The target is a TerB family tellurite resistance protein from Bacteroides, possibly one domain of it: MATDYSRLMNIINSEKERSRRMMSSLRVEDKIAILQLVCQLRLSADGSMVEERDNCVVDYVLKELGYDTNSDSGAIAGNILWNQATEANPFKAFQIVSELNRDVKNEVRVILLQICKMGGNFMNRVNIAQQIFQRTNIEYYPL

The starting design is a 91-residue minibinder: MEPSEEEKEEVLKRVARALSVLDEEIFMEIGERVAELAEEKGIDSDSEDVEELLKLLKKAMKDKIENEKLSPFDKMIMEYAIKKIDEFLSR

This is the structural model for those sequences.
Amino acid sequence: MATDYSRLMNIINSEKERSRRMMSSLRVEDKIAILQLVCQLRLSADGSMVEERDNCVVDYVLKELGYDTNSDSGAIAGNILWNQATEANPFKAFQIVSELNRDVKNEVRVILLQICKMGGNFMNRVNIAQQIFQRTNIEYYPL
Amino acid sequence: MEPSEEEKEEVLKRVARALSVLDEEIFMEIGERVAELAEEKGIDSDSEDVEELLKLLKKAMKDKIENEKLSPFDKMIMEYAIKKIDEFLSR
Repeated sequence: MATDYSRLMNIINSEKERSRRMMSSLRVEDKIAILQLVCQLRLSADGSMVEERDNCVVDYVLKELGYDTNSDSGAIAGNILWNQATEANPFKAFQIVSELNRDVKNEVRVILLQICKMGGNFMNRVNIAQQIFQRTNIEYYPL
Repeated sequence: MEPSEEEKEEVLKRVARALSVLDEEIFMEIGERVAELAEEKGIDSDSEDVEELLKLLKKAMKDKIENEKLSPFDKMIMEYAIKKIDEFLSR
């Protein structure tokens, strides 16, 4: 813990906390737009791990948006937001996210790429994420 | 010309953000390798030299890519981080 590793971990944790504060402060309509992009991103092409991945994906993103899904009130608020996102217009979501500032867009990129990892067949999910990045003018890692 | 302390911190934060998408186990292994490399070079683990930390990080990631089978995603993330480190060090 008193090594270069400890310093790097402190930096990562500090950046994660800063990102959560930034994302938590977004307008509700911005959060709904981001969650709509998550709806578009499939967890698995074959659907074989749907229950585990769906729970992990929704919980992860809601926590990144500032909802304490471990509490009753946070879980209720988070579920309401998720339900609104499943009904939201995807083209409007592209427009809203494309207008977010660079730091927020960078965090959306991290969130969507992390979702791509949360199951098998990540190449298919990365391809879908790349289409989303194109539509929202989000930079992505070259493959 | 010397990068400002702000420029050094920005590169380190950008690399840290990229690595945050790695599996926790893989990230922990990279950190352990950095610590091993620091000990081998006799470098104080509390060093504030950002360039030295970035060099150790690069070496640790290269070692992992060369010596272990990684998912294409984890390899992609590490190669991106190495590229950003190289861009900074070659200034």

The site is largely helical. The target offers nonpolar surface at Tyr5, Leu8, Met9, Ile11 and Ile12, and again at Val110, Leu113, Phe122 and Tyr141. Its charged residues include Arg102, Glu107, Lys117 and Glu139. All structures and outcomes here are computed predictions, not laboratory observations. Each trial changes the running best, initially the starting design.

Trial 1. Binder Asp46 lies in a loop, with no lasting target contact. What does Asp46 to Gln do?

Result: Predicted affinity is about the same, and the change is not kept. Gln46 also makes no lasting contact, so the charge here seems to matter little.

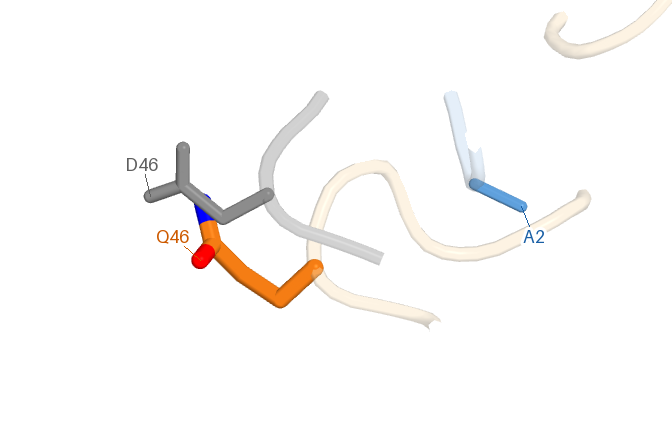
Asp46 to Gln is shown with target Ala2, with the old side chain gray, the new one orange and the target blue. Only one of the repeated predictions is pictured each time, with dashes for its possible hydrogen bonds; the discussion ignores those that don't recur across predictions.

Trial 2. Leu53, in binder helix 3, rests against target Asp4. How does Leu53 to Val fare?

Result: The variant is inferior by the score and is dropped. It cannot be placed reliably on the target, so its contacts are unknown. Valine is shorter and less suited to helices, which may weaken local packing.

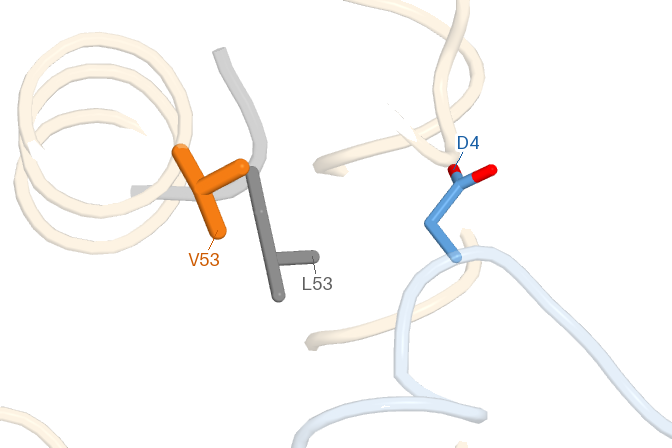
Leu53 to Val is shown with target Asp4.

Trial 3. Leu57, also in binder helix 3, touches target Leu8. What follows from Leu57 to Glu?

Result: Predicted affinity is far lower, and leucine stays. No dependable binding arrangement emerges. A plausible cause is the cost of burying a charge against nonpolar surface.

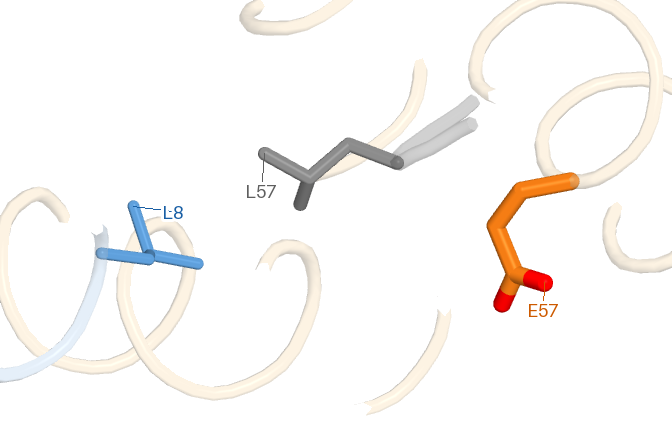
Leu57 to Glu is overlaid on the earlier design's pose, with target Leu8.

Trial 4. Binder loop residue Leu22 only grazes target Lys117. What is the effect of Leu22 to Asn?

Result: The predicted effect is strongly negative, and the change is discarded. The binder's placement becomes uncertain. So slight a contact does not explain the loss; leucine may instead support the binder's own fold.

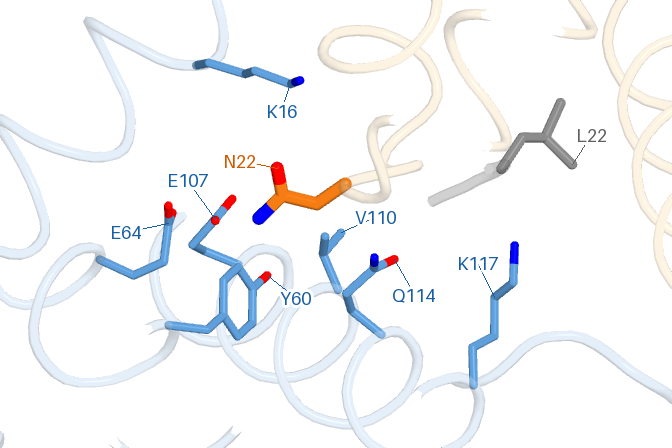
Leu22 to Asn is overlaid on the earlier design's pose, with target residues including Val110, Gln114 and Lys117.

Trial 5. Phe73, in binder helix 4, sits against target Leu113, Lys117 and Phe122. How does Phe73 to Leu compare?

Result: The variant is predicted to bind worse, so the starting design remains the running best. Its contacts cannot be assigned with confidence, but leucine probably fills this patch less fully than an aromatic ring.

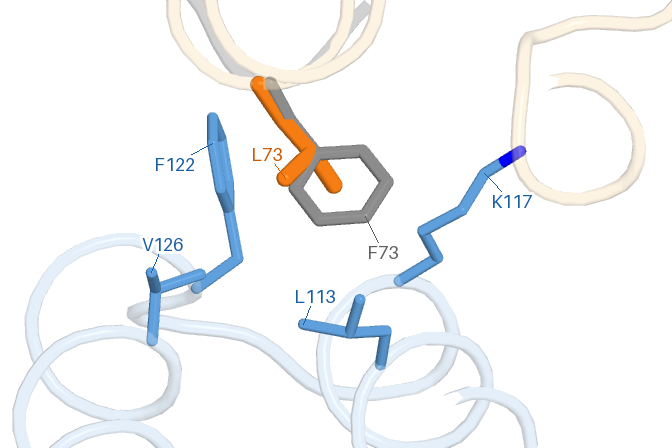
Phe73 to Leu is shown with target Leu113, Lys117, Phe122 and Val126.

Trial 6. Ala16, in binder helix 1, touches target Ile11. What does Ala16 to Leu do?

Result: The change is predicted to stabilize the complex and enters the running best. Leu16 reaches target Leu8 as well as Ile11, probably burying more nonpolar surface. Elsewhere, binder Glu24 gains a hydrogen bond to target Tyr5, and binder Glu79 meets target Tyr141. Some interactions are lost, including the salt bridge from binder Lys13 to target Glu15 and the backbone hydrogen bond from binder Ser47 to target Arg7.

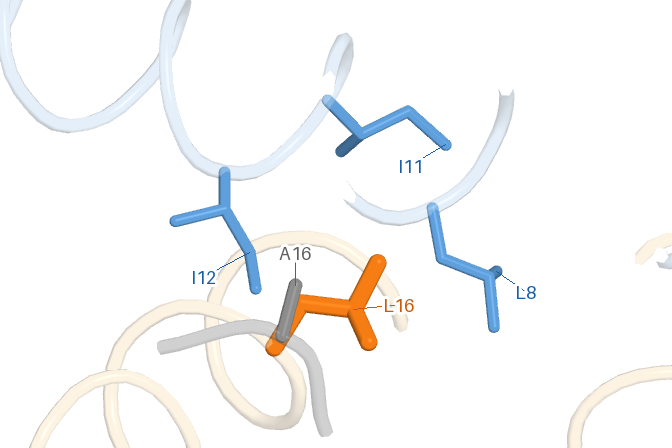
Ala16 to Leu is shown with target Leu8, Ile11 and Ile12.

Trial 7. Glu10, in binder helix 1, lies near the similarly charged target Asp103. What comes of Glu10 to Asp?

Result: The predicted effect is about neutral, and Glu10 stays. Asp10 forms a salt bridge with target Arg102 but remains near target Asp103, so repulsion may limit any benefit. The return of the bridge from binder Lys13 to target Glu15 brings no evident net gain either.

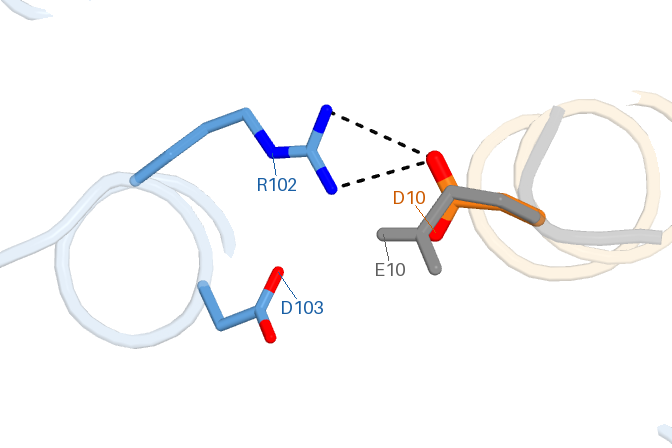
Glu10 to Asp is shown with target Arg102 and Asp103.

Trial 8. Arg17, in binder helix 1, lies against target Lys16 and Val110 and forms a salt bridge with target Glu107. How does Arg17 to Glu fare?

Result: The variant is far inferior by the score and is set aside. Glu17 touches target Asn106 and Val110 and pairs with target Arg109, but the Glu107 bridge is gone. Binder Glu24 and Phe27 also lose their contacts with target Tyr5. The new charge pair apparently cannot replace arginine's fit.

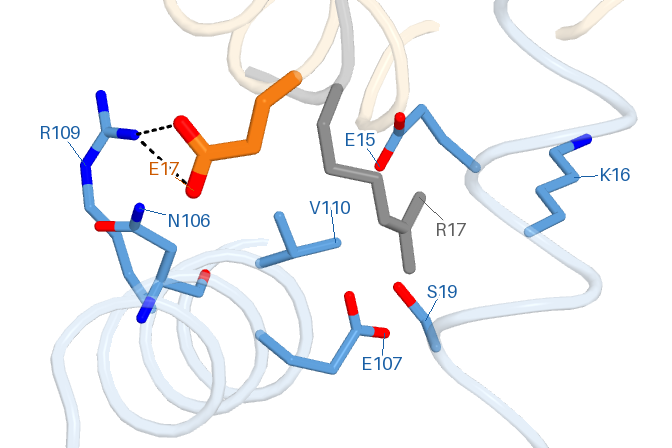
Arg17 to Glu is shown with target residues including Lys16, Asn106, Glu107, Arg109 and Val110.

Trial 9. Binder loop residue Ile43 has no persistent target contact. What follows from Ile43 to Arg?

Result: The variant is predicted to bind about equally well and is not adopted. Arg43 merely brushes target Asp4, probably too lightly for their opposite charges to help.

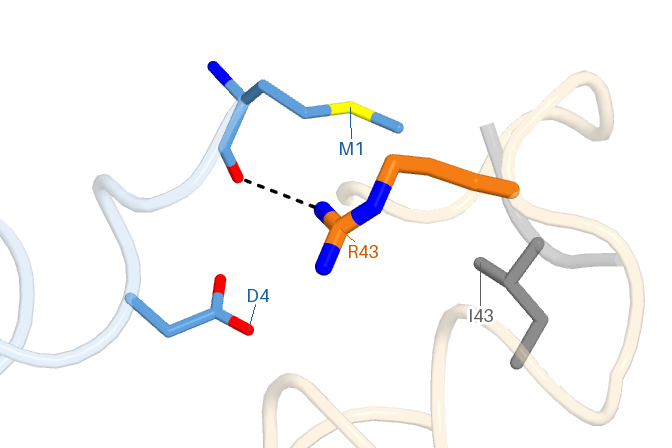
Ile43 to Arg is shown with target Met1 and Asp4, with the old binder overlaid on the new pose.

Trial 10. Arg14, in binder helix 1, is close to another positive residue, target Arg102. What is the effect of Arg14 to Glu?

Result: Predicted affinity is higher, and Glu14 joins Leu16 in the running best. It makes a salt bridge with target Arg102 and a hydrogen bond to target Asn106, while binder Ser47 regains its bond to target Arg7. Turning repulsion into attraction likely outweighs having the negative target Glu139 nearby.

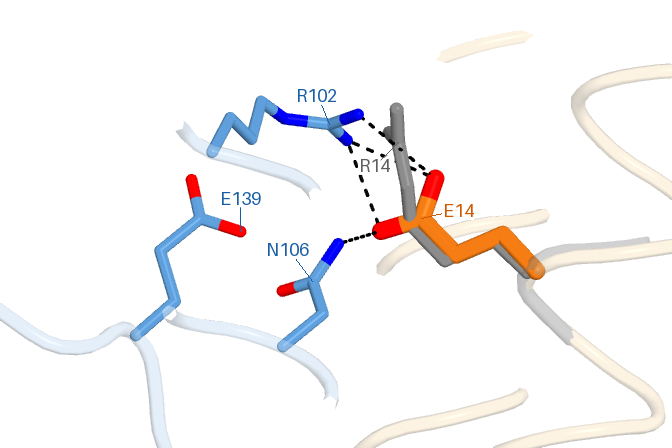
Arg14 to Glu is shown with target Arg102, Asn106 and Glu139.

Trial 11. Neither Gly31 in binder helix 2 nor the binder's loop residue Asp46 consistently touches the target. What do Gly31 to Leu and Asp46 to Gln do together?

Result: The pair is predicted to destabilize the complex, and neither is kept. Leu31 reaches target Tyr5, Leu8 and Met9, while Gln46 finds no steady partner. However, binder Phe27 loses target Tyr5 and Leu8, and binder Asp23 loses its salt bridge to target Lys117. Leu31 may crowd Phe27, since Gln46 was neutral earlier, but it is not tested alone.

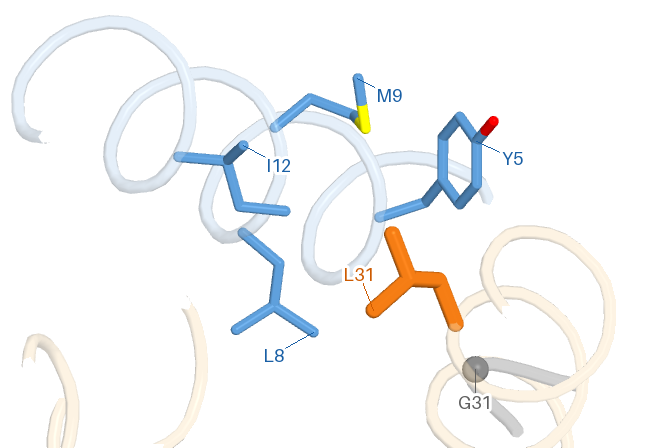
Gly31 to Leu is shown with target Tyr5, Leu8, Met9 and Ile12.

Trial 12. Binder Arg17 still touches target Lys16 and Val110 and pairs with target Glu107. How does Arg17 to Lys compare?

Result: The variant is predicted to bind much worse, so arginine stays. Lys17 keeps the Glu107 bridge and Val110 contact and adds a hydrogen bond to target Ser19. It also leaves target Lys16 and comes near the positive target Arg18, while binder Glu14 loses its bond to target Asn106. Both replacements at this position suggest that arginine's reach and broad, flat end matter beyond its charge.

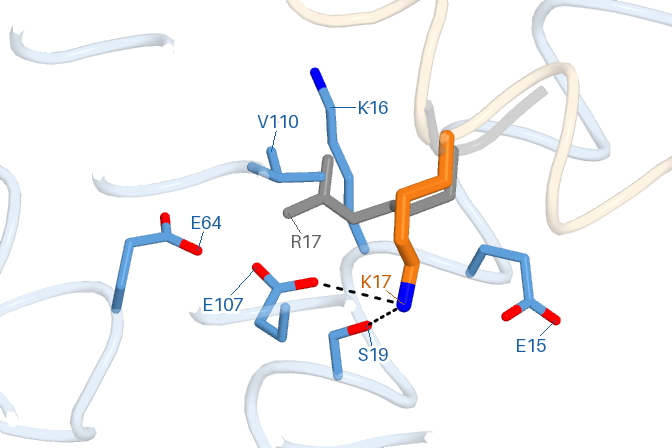
Arg17 to Lys is shown with target residues including Lys16, Ser19, Glu107 and Val110.

Trial 13. In binder helix 2, Phe27 covers target Tyr5, Leu8, Met9 and Ile12, and its neighbor Met28 touches target Tyr5. What comes of Phe27 to Leu with Met28 to Lys?

Result: The variant is superior by the score, and both changes are carried forward. Leu27 touches only target Tyr5 and Ile12, and Lys28 keeps the Tyr5 contact. Binder Leu57 takes over from binder Leu53 against target Leu8. A smaller residue at 27 may let the helices settle, and lysine can lay its carbon chain on a ring while leaving its charge in water. Neither change can be credited separately.

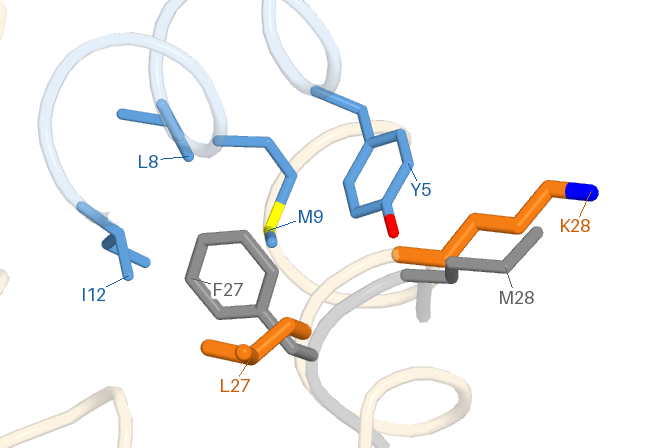
Phe27 to Leu and Met28 to Lys are shown with target Tyr5, Leu8, Met9 and Ile12.

Trial 14. Leu19 in binder helix 1 has no regular target contact, and Glu87 in binder helix 4 lies near the similarly charged target Glu139. How do Leu19 to Ile and Glu87 to Val fare?

Result: The predicted effect is negative, and both are dropped. Neither new residue holds a target contact. Packing is lost between binder Val21 and target Leu113, binder Met76 and target Tyr141, and binder Lys84 and target Glu139. Both new side chains branch near the backbone, and either might disturb its helix enough to outweigh the relief of repulsion.

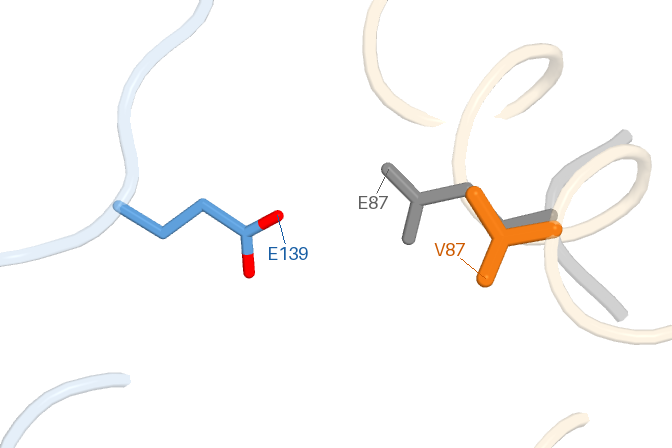
Glu87 to Val is shown with target Glu139.

Trial 15. Asp74, in binder helix 4, makes no lasting target contact. What does Asp74 to Asn do?

Result: Predicted affinity is far lower, and Asp74 is retained. Asn74 has no steady target partner either, and the contacts do not explain the loss. The negative charge may help organize the binder itself.

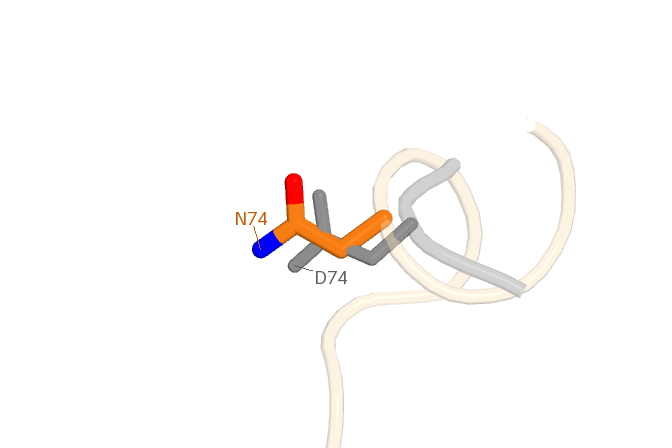
Asp74 to Asn is shown, with no target residue close enough to draw.

Trial 16. Binder Asp46 has no steady target partner, while Lys84 in binder helix 4 lies against target Glu139 and forms a salt bridge with it, near target Arg102. What follows from Asp46 to Gln with Lys84 to Met?

Result: The pair is predicted to destabilize the complex greatly and is not kept. Gln46 skims target Thr3, and Met84 rests on target Tyr141, with no bridge to Glu139. Other packing shifts, with binder Glu79 leaving target Tyr141. Losing the bridge is a likely cause, although Met84 is not tested alone.

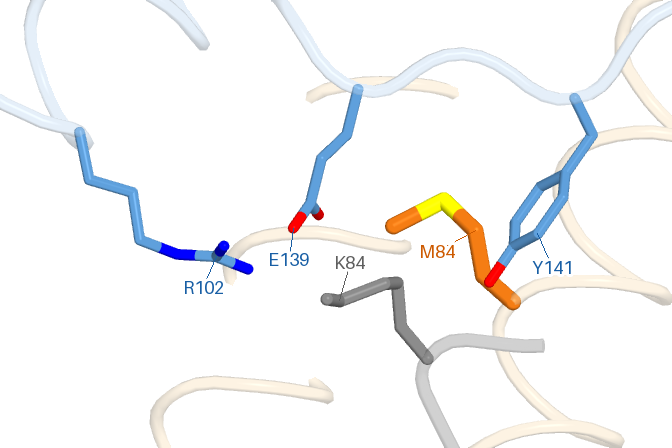
Lys84 to Met is shown with target Arg102, Glu139 and Tyr141.

The overall best design comes from trial 13 and carries Arg14 to Glu, Ala16 to Leu, Phe27 to Leu and Met28 to Lys. It is predicted to bind far better than the start, and its interface is modelled with confidence.

Its sequence is: MEPSEEEKEEVLKEVLRALSVLDEEILKEIGERVAELAEEKGIDSDSEDVEELLKLLKKAMKDKIENEKLSPFDKMIMEYAIKKIDEFLSR

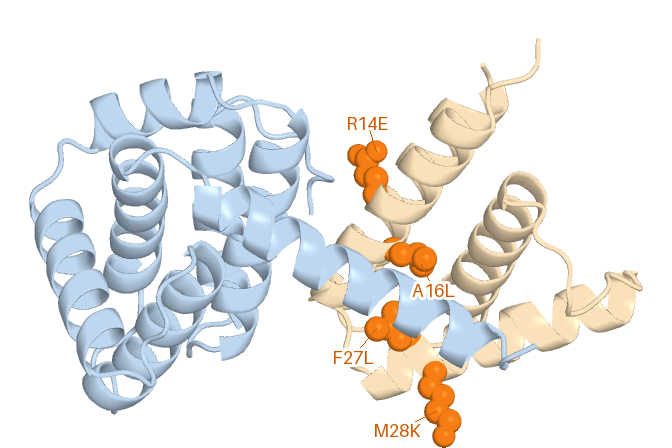
The whole final complex is shown with the target pale blue, the binder pale orange and the side chains that differ from the start as orange spheres.

Against the target's Tyr5, Leu8, Ile11 and Ile12, the predictions favor well-fitted nonpolar side chains: leucine at binder positions 16 and 57, and the binder pair Leu27 and Lys28, with leucine also preferred to valine at 53. On the other nonpolar patch they favor aromatic binder Phe73 against target Leu113 and Phe122. Binder Met76 and Tyr80 cover target Tyr141, though neither is varied.

Among charged residues, the predictions favor binder Glu14 facing target Arg102 and Asn106, arginine specifically at binder position 17 facing target Glu107, and probably binder Lys84 facing target Glu139. They disfavor a negative charge at binder position 57, a smaller side chain at 73, and possibly added bulk at 31 beside Phe27. They also favor keeping binder Leu22 and Asp74, where asparagine carries a large predicted cost despite little or no direct contact with the target.